Student: The target is RusA, an endonuclease that resolves Holliday junctions in DNA. Its site spans a helix, neighbouring strands and several loops, and the binder is an 88-residue minibinder.

Target: MAKIDIVIPYPPSVNTYWRAVKGRVIISKRGREYRGAVDYAIRELDISGLPLLKRLRVVIKATMPDRRRRDIDNINKAALDALGYAGIFGDDEQIDDLRIIRGDVLSPGCLDIEITEIE

Starting binder: NFEDRIISIAALYLERMEPKSEKQIFQILFAIVWAFIQQPRDEDDDDGDFDDDDDDDDDDDDDEEIEEMFREILKRAKELLKAYKKKQ

Co-folded model of the target and the binder:
Amino acid sequence: MAKIDIVIPYPPSVNTYWRAVKGRVIISKRGREYRGAVDYAIRELDISGLPLLKRLRVVIKATMPDRRRRDIDNINKAALDALGYAGIFGDDEQIDDLRIIRGDVLSPGCLDIEITEIE
Amino acid sequence: NFEDRIISIAALYLERMEPKSEKQIFQILFAIVWAFIQQPRDEDDDDGDFDDDDDDDDDDDDDEEIEEMFREILKRAKELLKAYKKKQ
């Protein structure tokens, strides 16, 4: 179990994933929907050995939903939040090597994620 | 037709991504179905900075609706997987 390959839905934008309330940042309804989708997808895989507790390399290859300009950083923030919430890793601080690769455009988009433990 | 559109898109995804396992095929189908069952509701995009949003009780009704949505997505994704395997 040194490597996990998963496919999850394309995330909503970071501006709709979180919202500010009384000077705090909380997850929105869109964010809760996405977290749930990722959690359901991962639970169907029945992966043993979670959470991963070592240092991690994470590679995210995004199939883009359209040709509009999109900030890759937005993909990263929502995806890592959902993966952590689903129990793939304990803390995103574990990630020493993070790559985000913009892939082909094909509606509605998705993320192909490879997570590898680093010695 | 909603189902015909999803099947056509799924075929393109499977051709381009060349998944290595049935689990990957399922995950692709799940992601596609989720995206299309999710309504294009842009009312939530107007959630500005409001003092009362964290006191809103919509979370209770939304959580049940969200869980029912995921059950439907799971069912449809499994059905699509069966159909894809028969076309092998």

How do they meet?

Tutor: Binder helix 1 lies against the target loop around Leu106, helix 2 reaches from target Val7 and Pro9 to the target helix, and helix 3 follows that helix from Glu33 to Glu44. A long acidic loop joins binder helices 2 and 3. These structures and all the binding effects, however plausible, are computed rather than measured. Each mutant is built on the baseline, the best design so far.

Student: Take F30Y/R41M/D54E. Binder Phe30, in helix 2, rests on target Ala37, Tyr40 and Ala41. In the loop, Arg41 pairs with target Glu33 and makes a backbone hydrogen bond to Arg30, close to the like-charged Lys29, while binder Asp54 grazes target Val21 and Lys22. Do these edits sacrifice binding strength?

Tutor: No, predicted strength is preserved, and the baseline stays. Tyr30 keeps both target alanines and hydrogen-bonds to the backbone of Ala37, while Met41 and Glu54 find no lasting partner. The edits may be harmless or may offset one another.

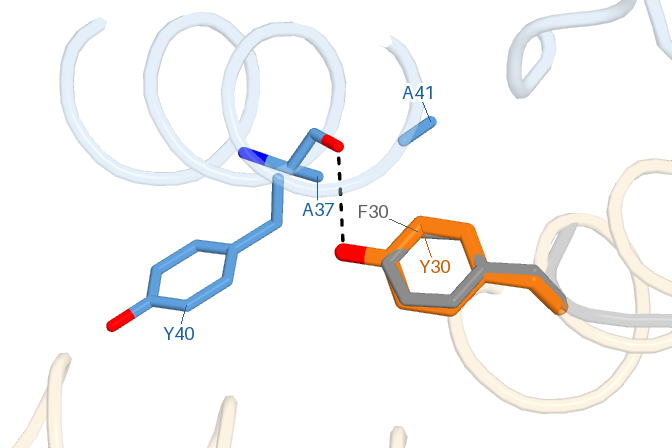
F30Y with target Ala37, Tyr40 and Ala41, showing the old side chain in gray, the new in orange and target residues in blue. In every panel, a dashed line is a polar contact in that particular model; the text counts only contacts that most of the models share.

Student: Binder Phe70, in helix 3, lies over target Glu33, Gly36, Ala37 and Tyr40. Is it correct to say that F70W outperforms the baseline?

Tutor: Correct; it is predicted to bind better and becomes the baseline. Trp70 keeps those contacts and adds a hydrogen bond to the backbone of target Glu33. Target Gly36 probably leaves room for the larger ring, whose NH supplies a donor that phenylalanine lacks.

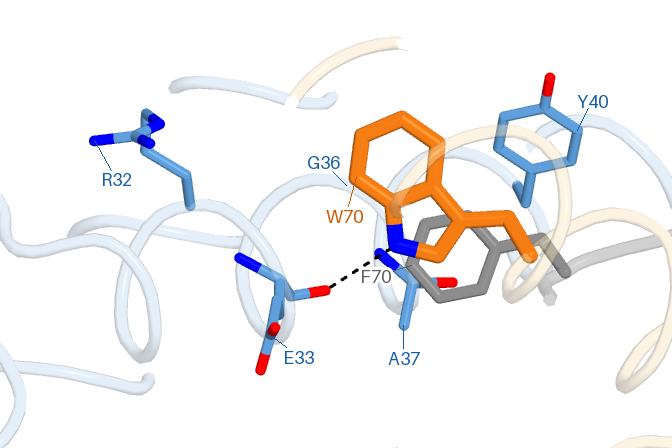
F70W with target Arg32, Glu33, Gly36, Ala37 and Tyr40.

Student: I only have budget for mutants that improve binding. F50D replaces a binder loop phenylalanine with no stable hold on the target. Does it qualify?

Tutor: It doesn't; predicted binding is flat. Asp50 finds no partner either, which probably explains the indifference.

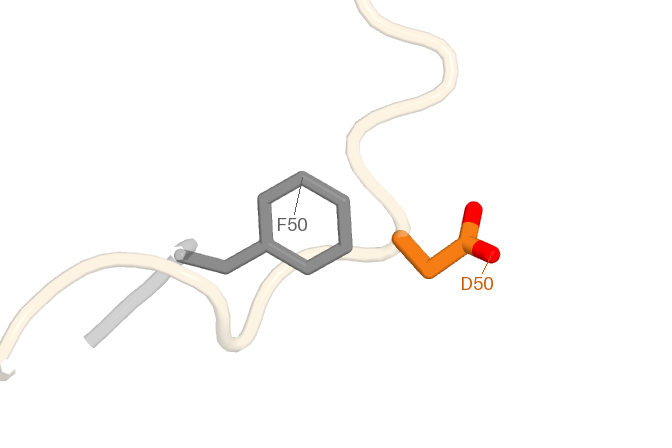
F50D, with the old binder laid onto the new pose and no target residue close enough to draw.

Student: Binder Met69, in helix 3, leans on target Glu33. After M69P, does the binder bind more or less avidly?

Tutor: Less avidly, the prediction suggests. Pro69 gives up that contact, and nearby binder Glu67 loses its hydrogen bond to target Tyr40. Proline lacks the backbone NH that a helix relies on, so it probably distorts this stretch.

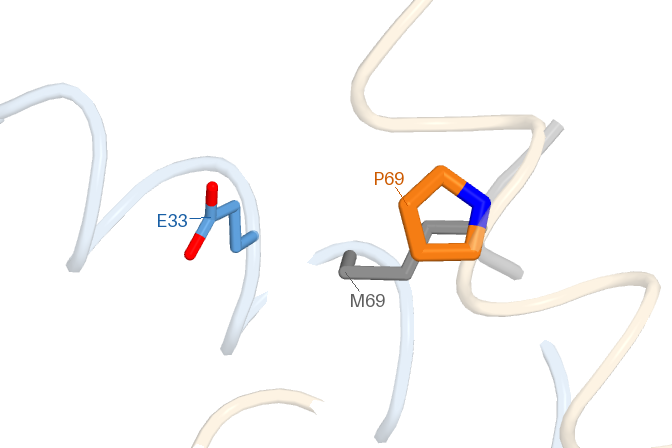
M69P beside target Glu33.

Student: Further along helix 3, Leu74 touches target Glu44. Does L74I sacrifice binding strength?

Tutor: Yes, predicted strength is sacrificed. Ile74 meets target Tyr40 instead, and binder Phe30 trades target Pro9 and Ala41 for that same tyrosine. Isoleucine branches closer to the backbone, which may unsettle the surrounding packing.

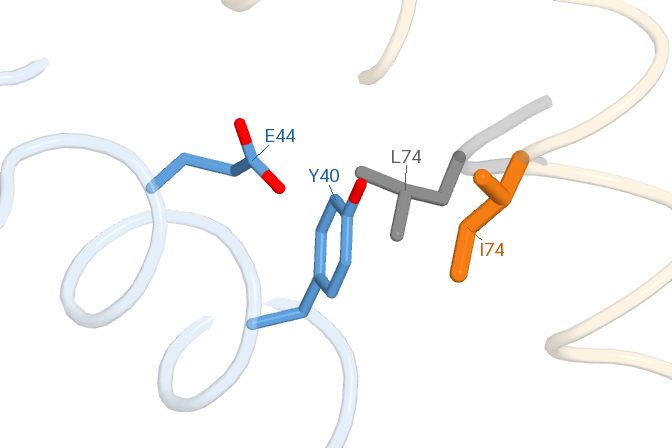
L74I with target Tyr40 and Glu44.

Student: In helix 1, Leu12 sits against target Leu106. Is it correct that L12S outperforms the baseline?

Tutor: Incorrect; computed performance is on par. Ser12 only skims that leucine, so this hydrophobic contact seems dispensable.

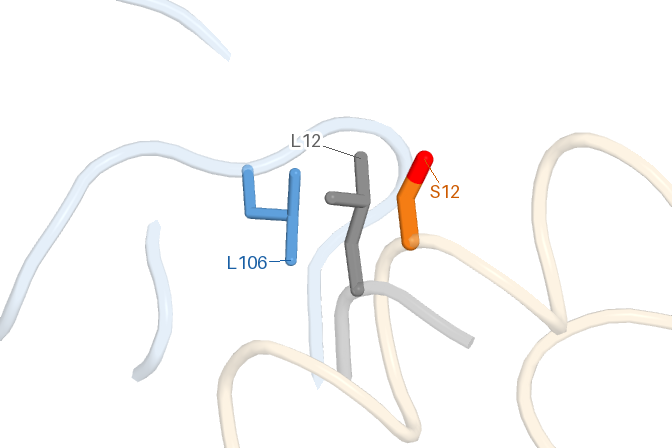
L12S beside target Leu106.

Student: Pro40, in the binder loop, just brushes target Arg30. Does P40N qualify for my budget?

Tutor: It doesn't; predicted binding goes down. Asn40 has no lasting target contact, and the contacts hardly explain the loss. Proline's rigidity may help shape the loop.

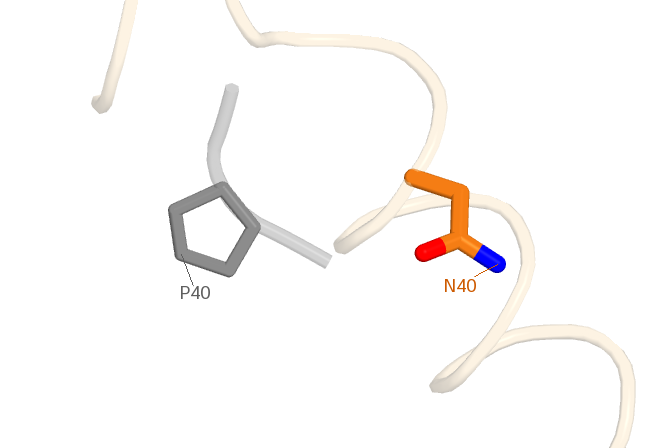
P40N, with the old binder laid onto the new pose and no target residue near enough to show.

Student: Gln24, in helix 2, scarcely reaches target Asp5. After Q24K, is binding more or less avid?

Tutor: More avid, as modelled, so Lys24 joins Trp70 in the baseline. It forms salt bridges with target Asp5 and Asp112 and lies against Val7. A long, positively charged side chain appears well suited to spanning these two acidic strand residues.

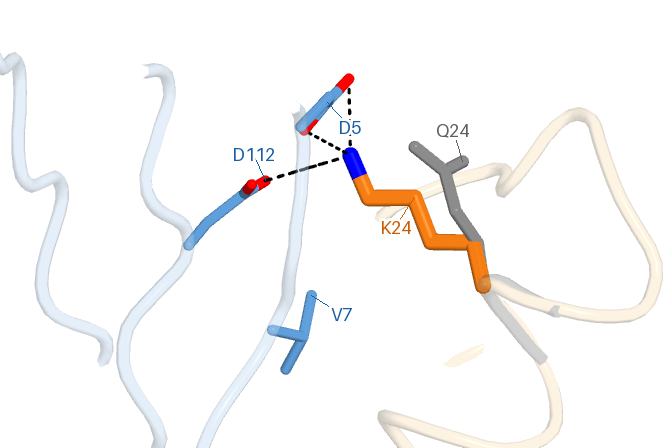
Q24K with target Asp5, Val7 and Asp112.

Student: Ile66, in helix 3, nestles against target Lys29 and Glu33. Does I66Q sacrifice strength?

Tutor: Yes, it is expected to weaken binding. Gln66 retains only target Glu33, and binder Met69 and Glu67 lose their contacts. Even charged side chains have nonpolar stems, and isoleucine probably covers them better than polar glutamine does.

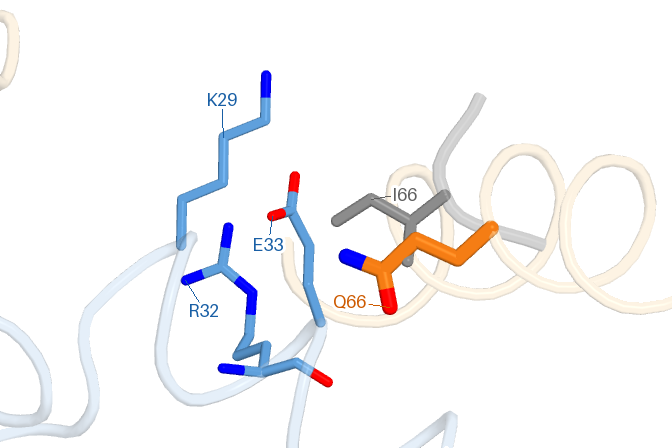
I66Q with target Lys29, Arg32 and Glu33.

Student: Next door, binder Glu67 hydrogen-bonds to target Tyr40. Is it correct to say that E67K outperforms the baseline?

Tutor: Incorrect; it is predicted to underperform by a wide margin. Lys67 cannot accept that hydrogen bond and holds nothing on the target. Reversing the charge near a target helix carrying several basic residues may add to the cost.

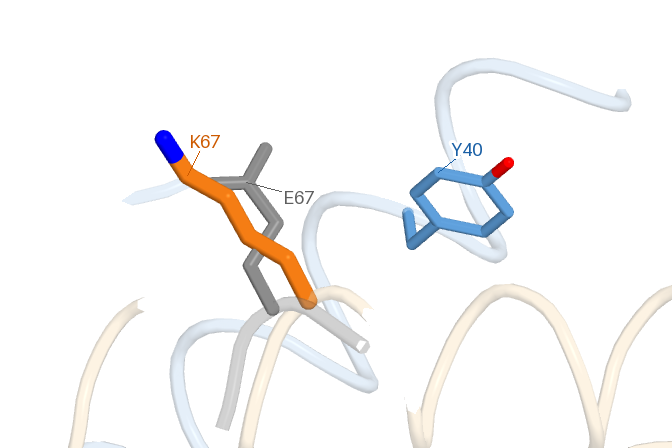
E67K beside target Tyr40.

Student: Consider F30I/F36L/R71P. In helix 2, Phe30 contacts target Pro9, Ala37 and Ala41, and binder Phe36 grazes target Pro108. In helix 3, Arg71 brushes target Tyr40. Does this mutant earn a place in my budget?

Tutor: It doesn't; predicted binding falls steeply. The binder shifts on the target, Ile30 hardly reaches the two alanines, and Leu36 and Pro71 hold nothing. Losing the ring and putting proline in a helix are both plausible causes, but this mutant cannot separate them.

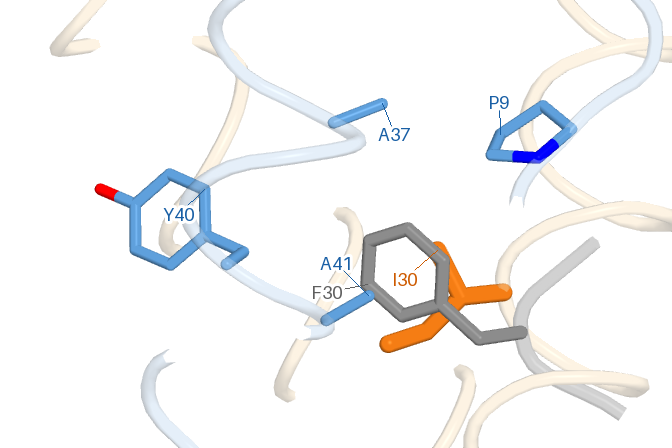
F30I with target Pro9, Ala37, Tyr40 and Ala41.

Student: F30A alone changes that same phenylalanine, which lies on target Pro9, Ala37 and Ala41. Does the binder then bind more or less avidly?

Tutor: Less avidly, by prediction. Ala30 keeps none of those contacts, and binder Lys78 loses its salt bridge to target Glu44. The small target alanines apparently leave a space that takes a large side chain to fill.

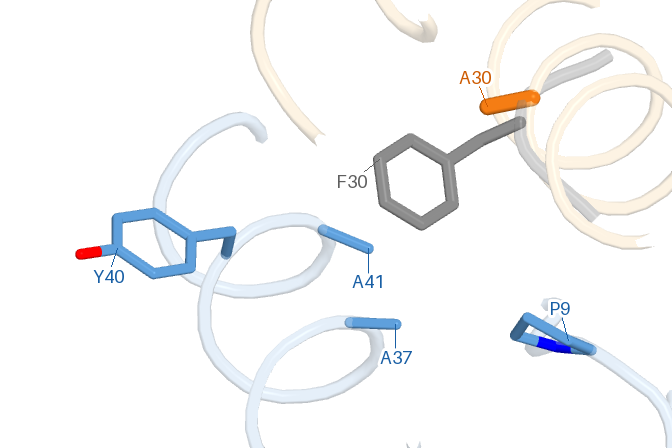
F30A with target Pro9, Ala37, Tyr40 and Ala41.

Student: Binder loop residue Asp59 pairs with target Arg32. In helix 3, Ile66 touches target Lys29 and Glu33, and binder Glu67 bonds to target Tyr40. Does D59S/I66V/E67Q sacrifice binding strength?

Tutor: Yes, modelled strength drops. All three positions lose their hold, and binder Trp70 loses its hydrogen bond. Removing two negative charges and shortening a hydrophobic side chain could each contribute, in unknown shares.

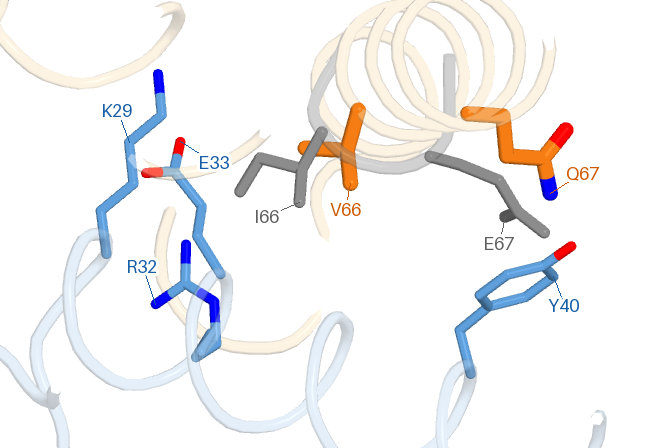
I66V/E67Q with target Lys29, Arg32, Glu33 and Tyr40.

Student: Asp63, early in helix 3, also forms a salt bridge with target Arg32. Is it correct that D63M outperforms the baseline?

Tutor: Incorrect; the prediction puts them level. Met63 has no lasting partner, so that bridge looks expendable. Binder Glu67 also loses its bond to target Tyr40, suggesting that this bond alone does not explain the E67K result.

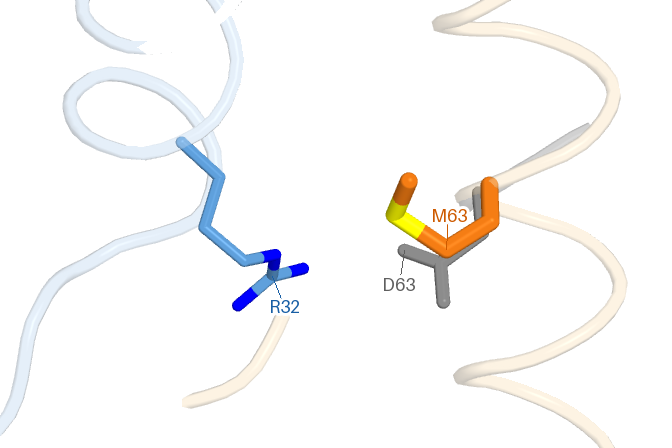
D63M beside target Arg32.

Student: Binder loop residue Asp62 lies against target Lys29 in a salt bridge. In helix 3, Glu67 bonds to target Tyr40, which binder Arg71 lightly touches. Does D62F/E67N/R71P qualify for my budget?

Tutor: It doesn't; computed binding goes down. Phe62 settles on target Arg32 and Glu33, but the shorter Asn67 scarcely reaches target Tyr40, and Pro71 makes no stable contact. The new packing probably cannot repay the lost polar contacts and a proline in the helix.

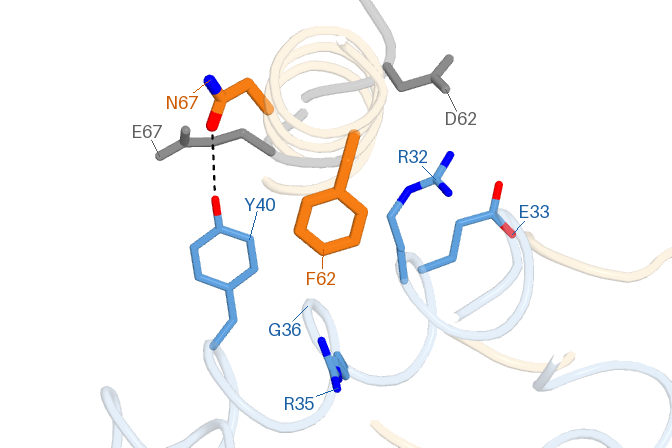
D62F/E67N with target Arg32, Glu33, Arg35, Gly36 and Tyr40, the old binder laid onto the new pose.

Student: In the baseline, binder loop residue Arg41 sits near target Lys29 and Arg30, both also positive. After R41K, is binding more or less avid?

Tutor: Less avid, it seems from the prediction. Lys41 has no steady partner. The contacts don't explain the loss, and since methionine was tolerated here alongside other edits, arginine need not be essential.

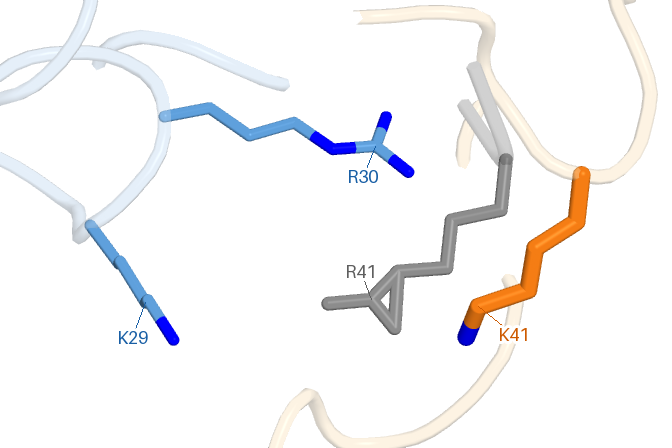
R41K with target Lys29 and Arg30.

Student: Ile9, in helix 1, skims target Ser107 and Pro108. Does I9R sacrifice strength?

Tutor: No, predicted strength is preserved, though the edit is not carried forward. Arg9 rests on both residues and hydrogen-bonds to the backbone of target Ser107. The cost of ordering a flexible side chain may cancel the gain.

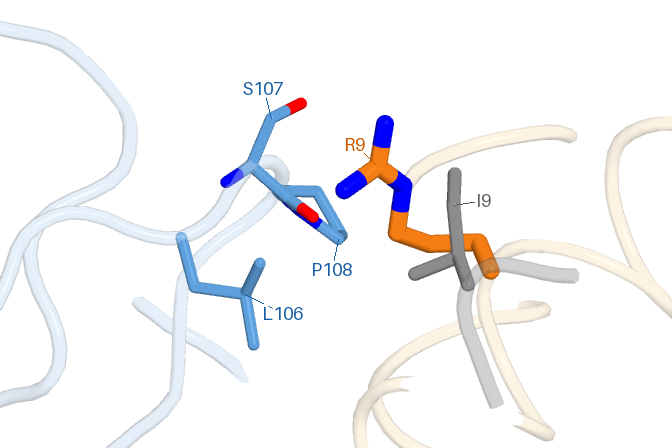
I9R with target Leu106, Ser107 and Pro108.

Student: Gln27, in helix 2, touches target Ile6, Val7 and Leu45 and hydrogen-bonds to the Val7 backbone. Binder loop residues Asp51 and Asp54 have no lasting contacts. Is it correct that Q27Y/D51G/D54V outperforms the baseline?

Tutor: Correct; it is predicted to bind better and becomes the baseline. Tyr27 gives up the hydrogen bond but keeps the packing and adds target Ala41, while binder Phe26 gains target Ala41 and Leu45. Gly51 and Val54 remain unengaged. A ring filling this hydrophobic patch is a plausible reason, though the loop edits may also contribute.

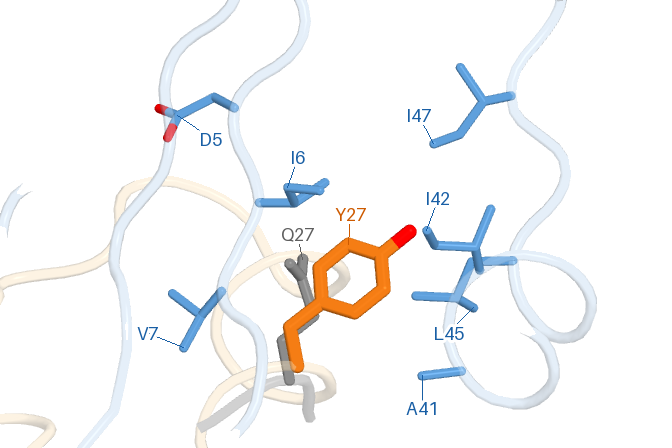
Q27Y with target Asp5, Ile6, Val7, Ala41, Ile42, Leu45 and Ile47.

Student: Which design is best overall?

Tutor: The one carrying Q24K/Q27Y/D51G/D54V/F70W. It is predicted to bind far better than the start, with a confidently modelled interface.

Final binder: NFEDRIISIAALYLERMEPKSEKKIFYILFAIVWAFIQQPRDEDDDDGDFGDDVDDDDDDDDDEEIEEMWREILKRAKELLKAYKKKQ

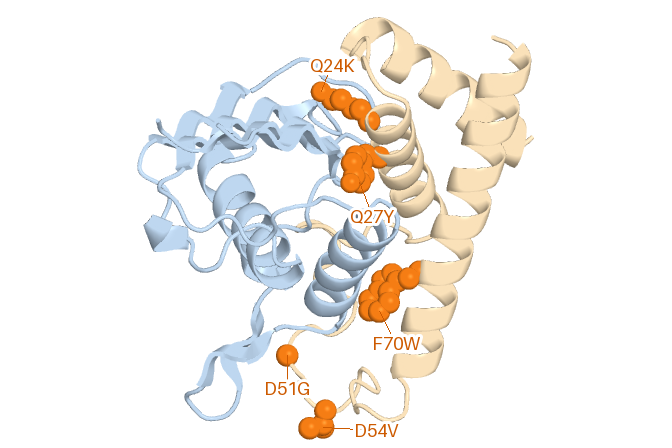
The whole final complex, with the target pale blue, the binder pale orange and side chains that differ from the start as orange spheres.

Student: So what does this target want from a binder?

Tutor: The predictions favor aromatic rings against the small residues of the target helix: binder Trp70 over target Gly36 and Ala37, and binder Phe30, or perhaps tyrosine, over target Ala37 and Ala41. They favor binder Lys24 between target Asp5 and Asp112, and probably binder Tyr27 on the hydrophobic patch around target Val7 and Leu45. In helix 3, they favor keeping hydrophobic Ile66 and Leu74 and acidic Glu67. Binder Tyr13 and Trp34 also make broad contacts, though no edit tests them.

They disfavor proline in helix 3, a small side chain at binder position 30, lysine at 67, and the loop edits P40N and R41K. Extra contacts at binder position 9 bring no predicted gain, while positions 12, 50 and 63 appear tolerant of change.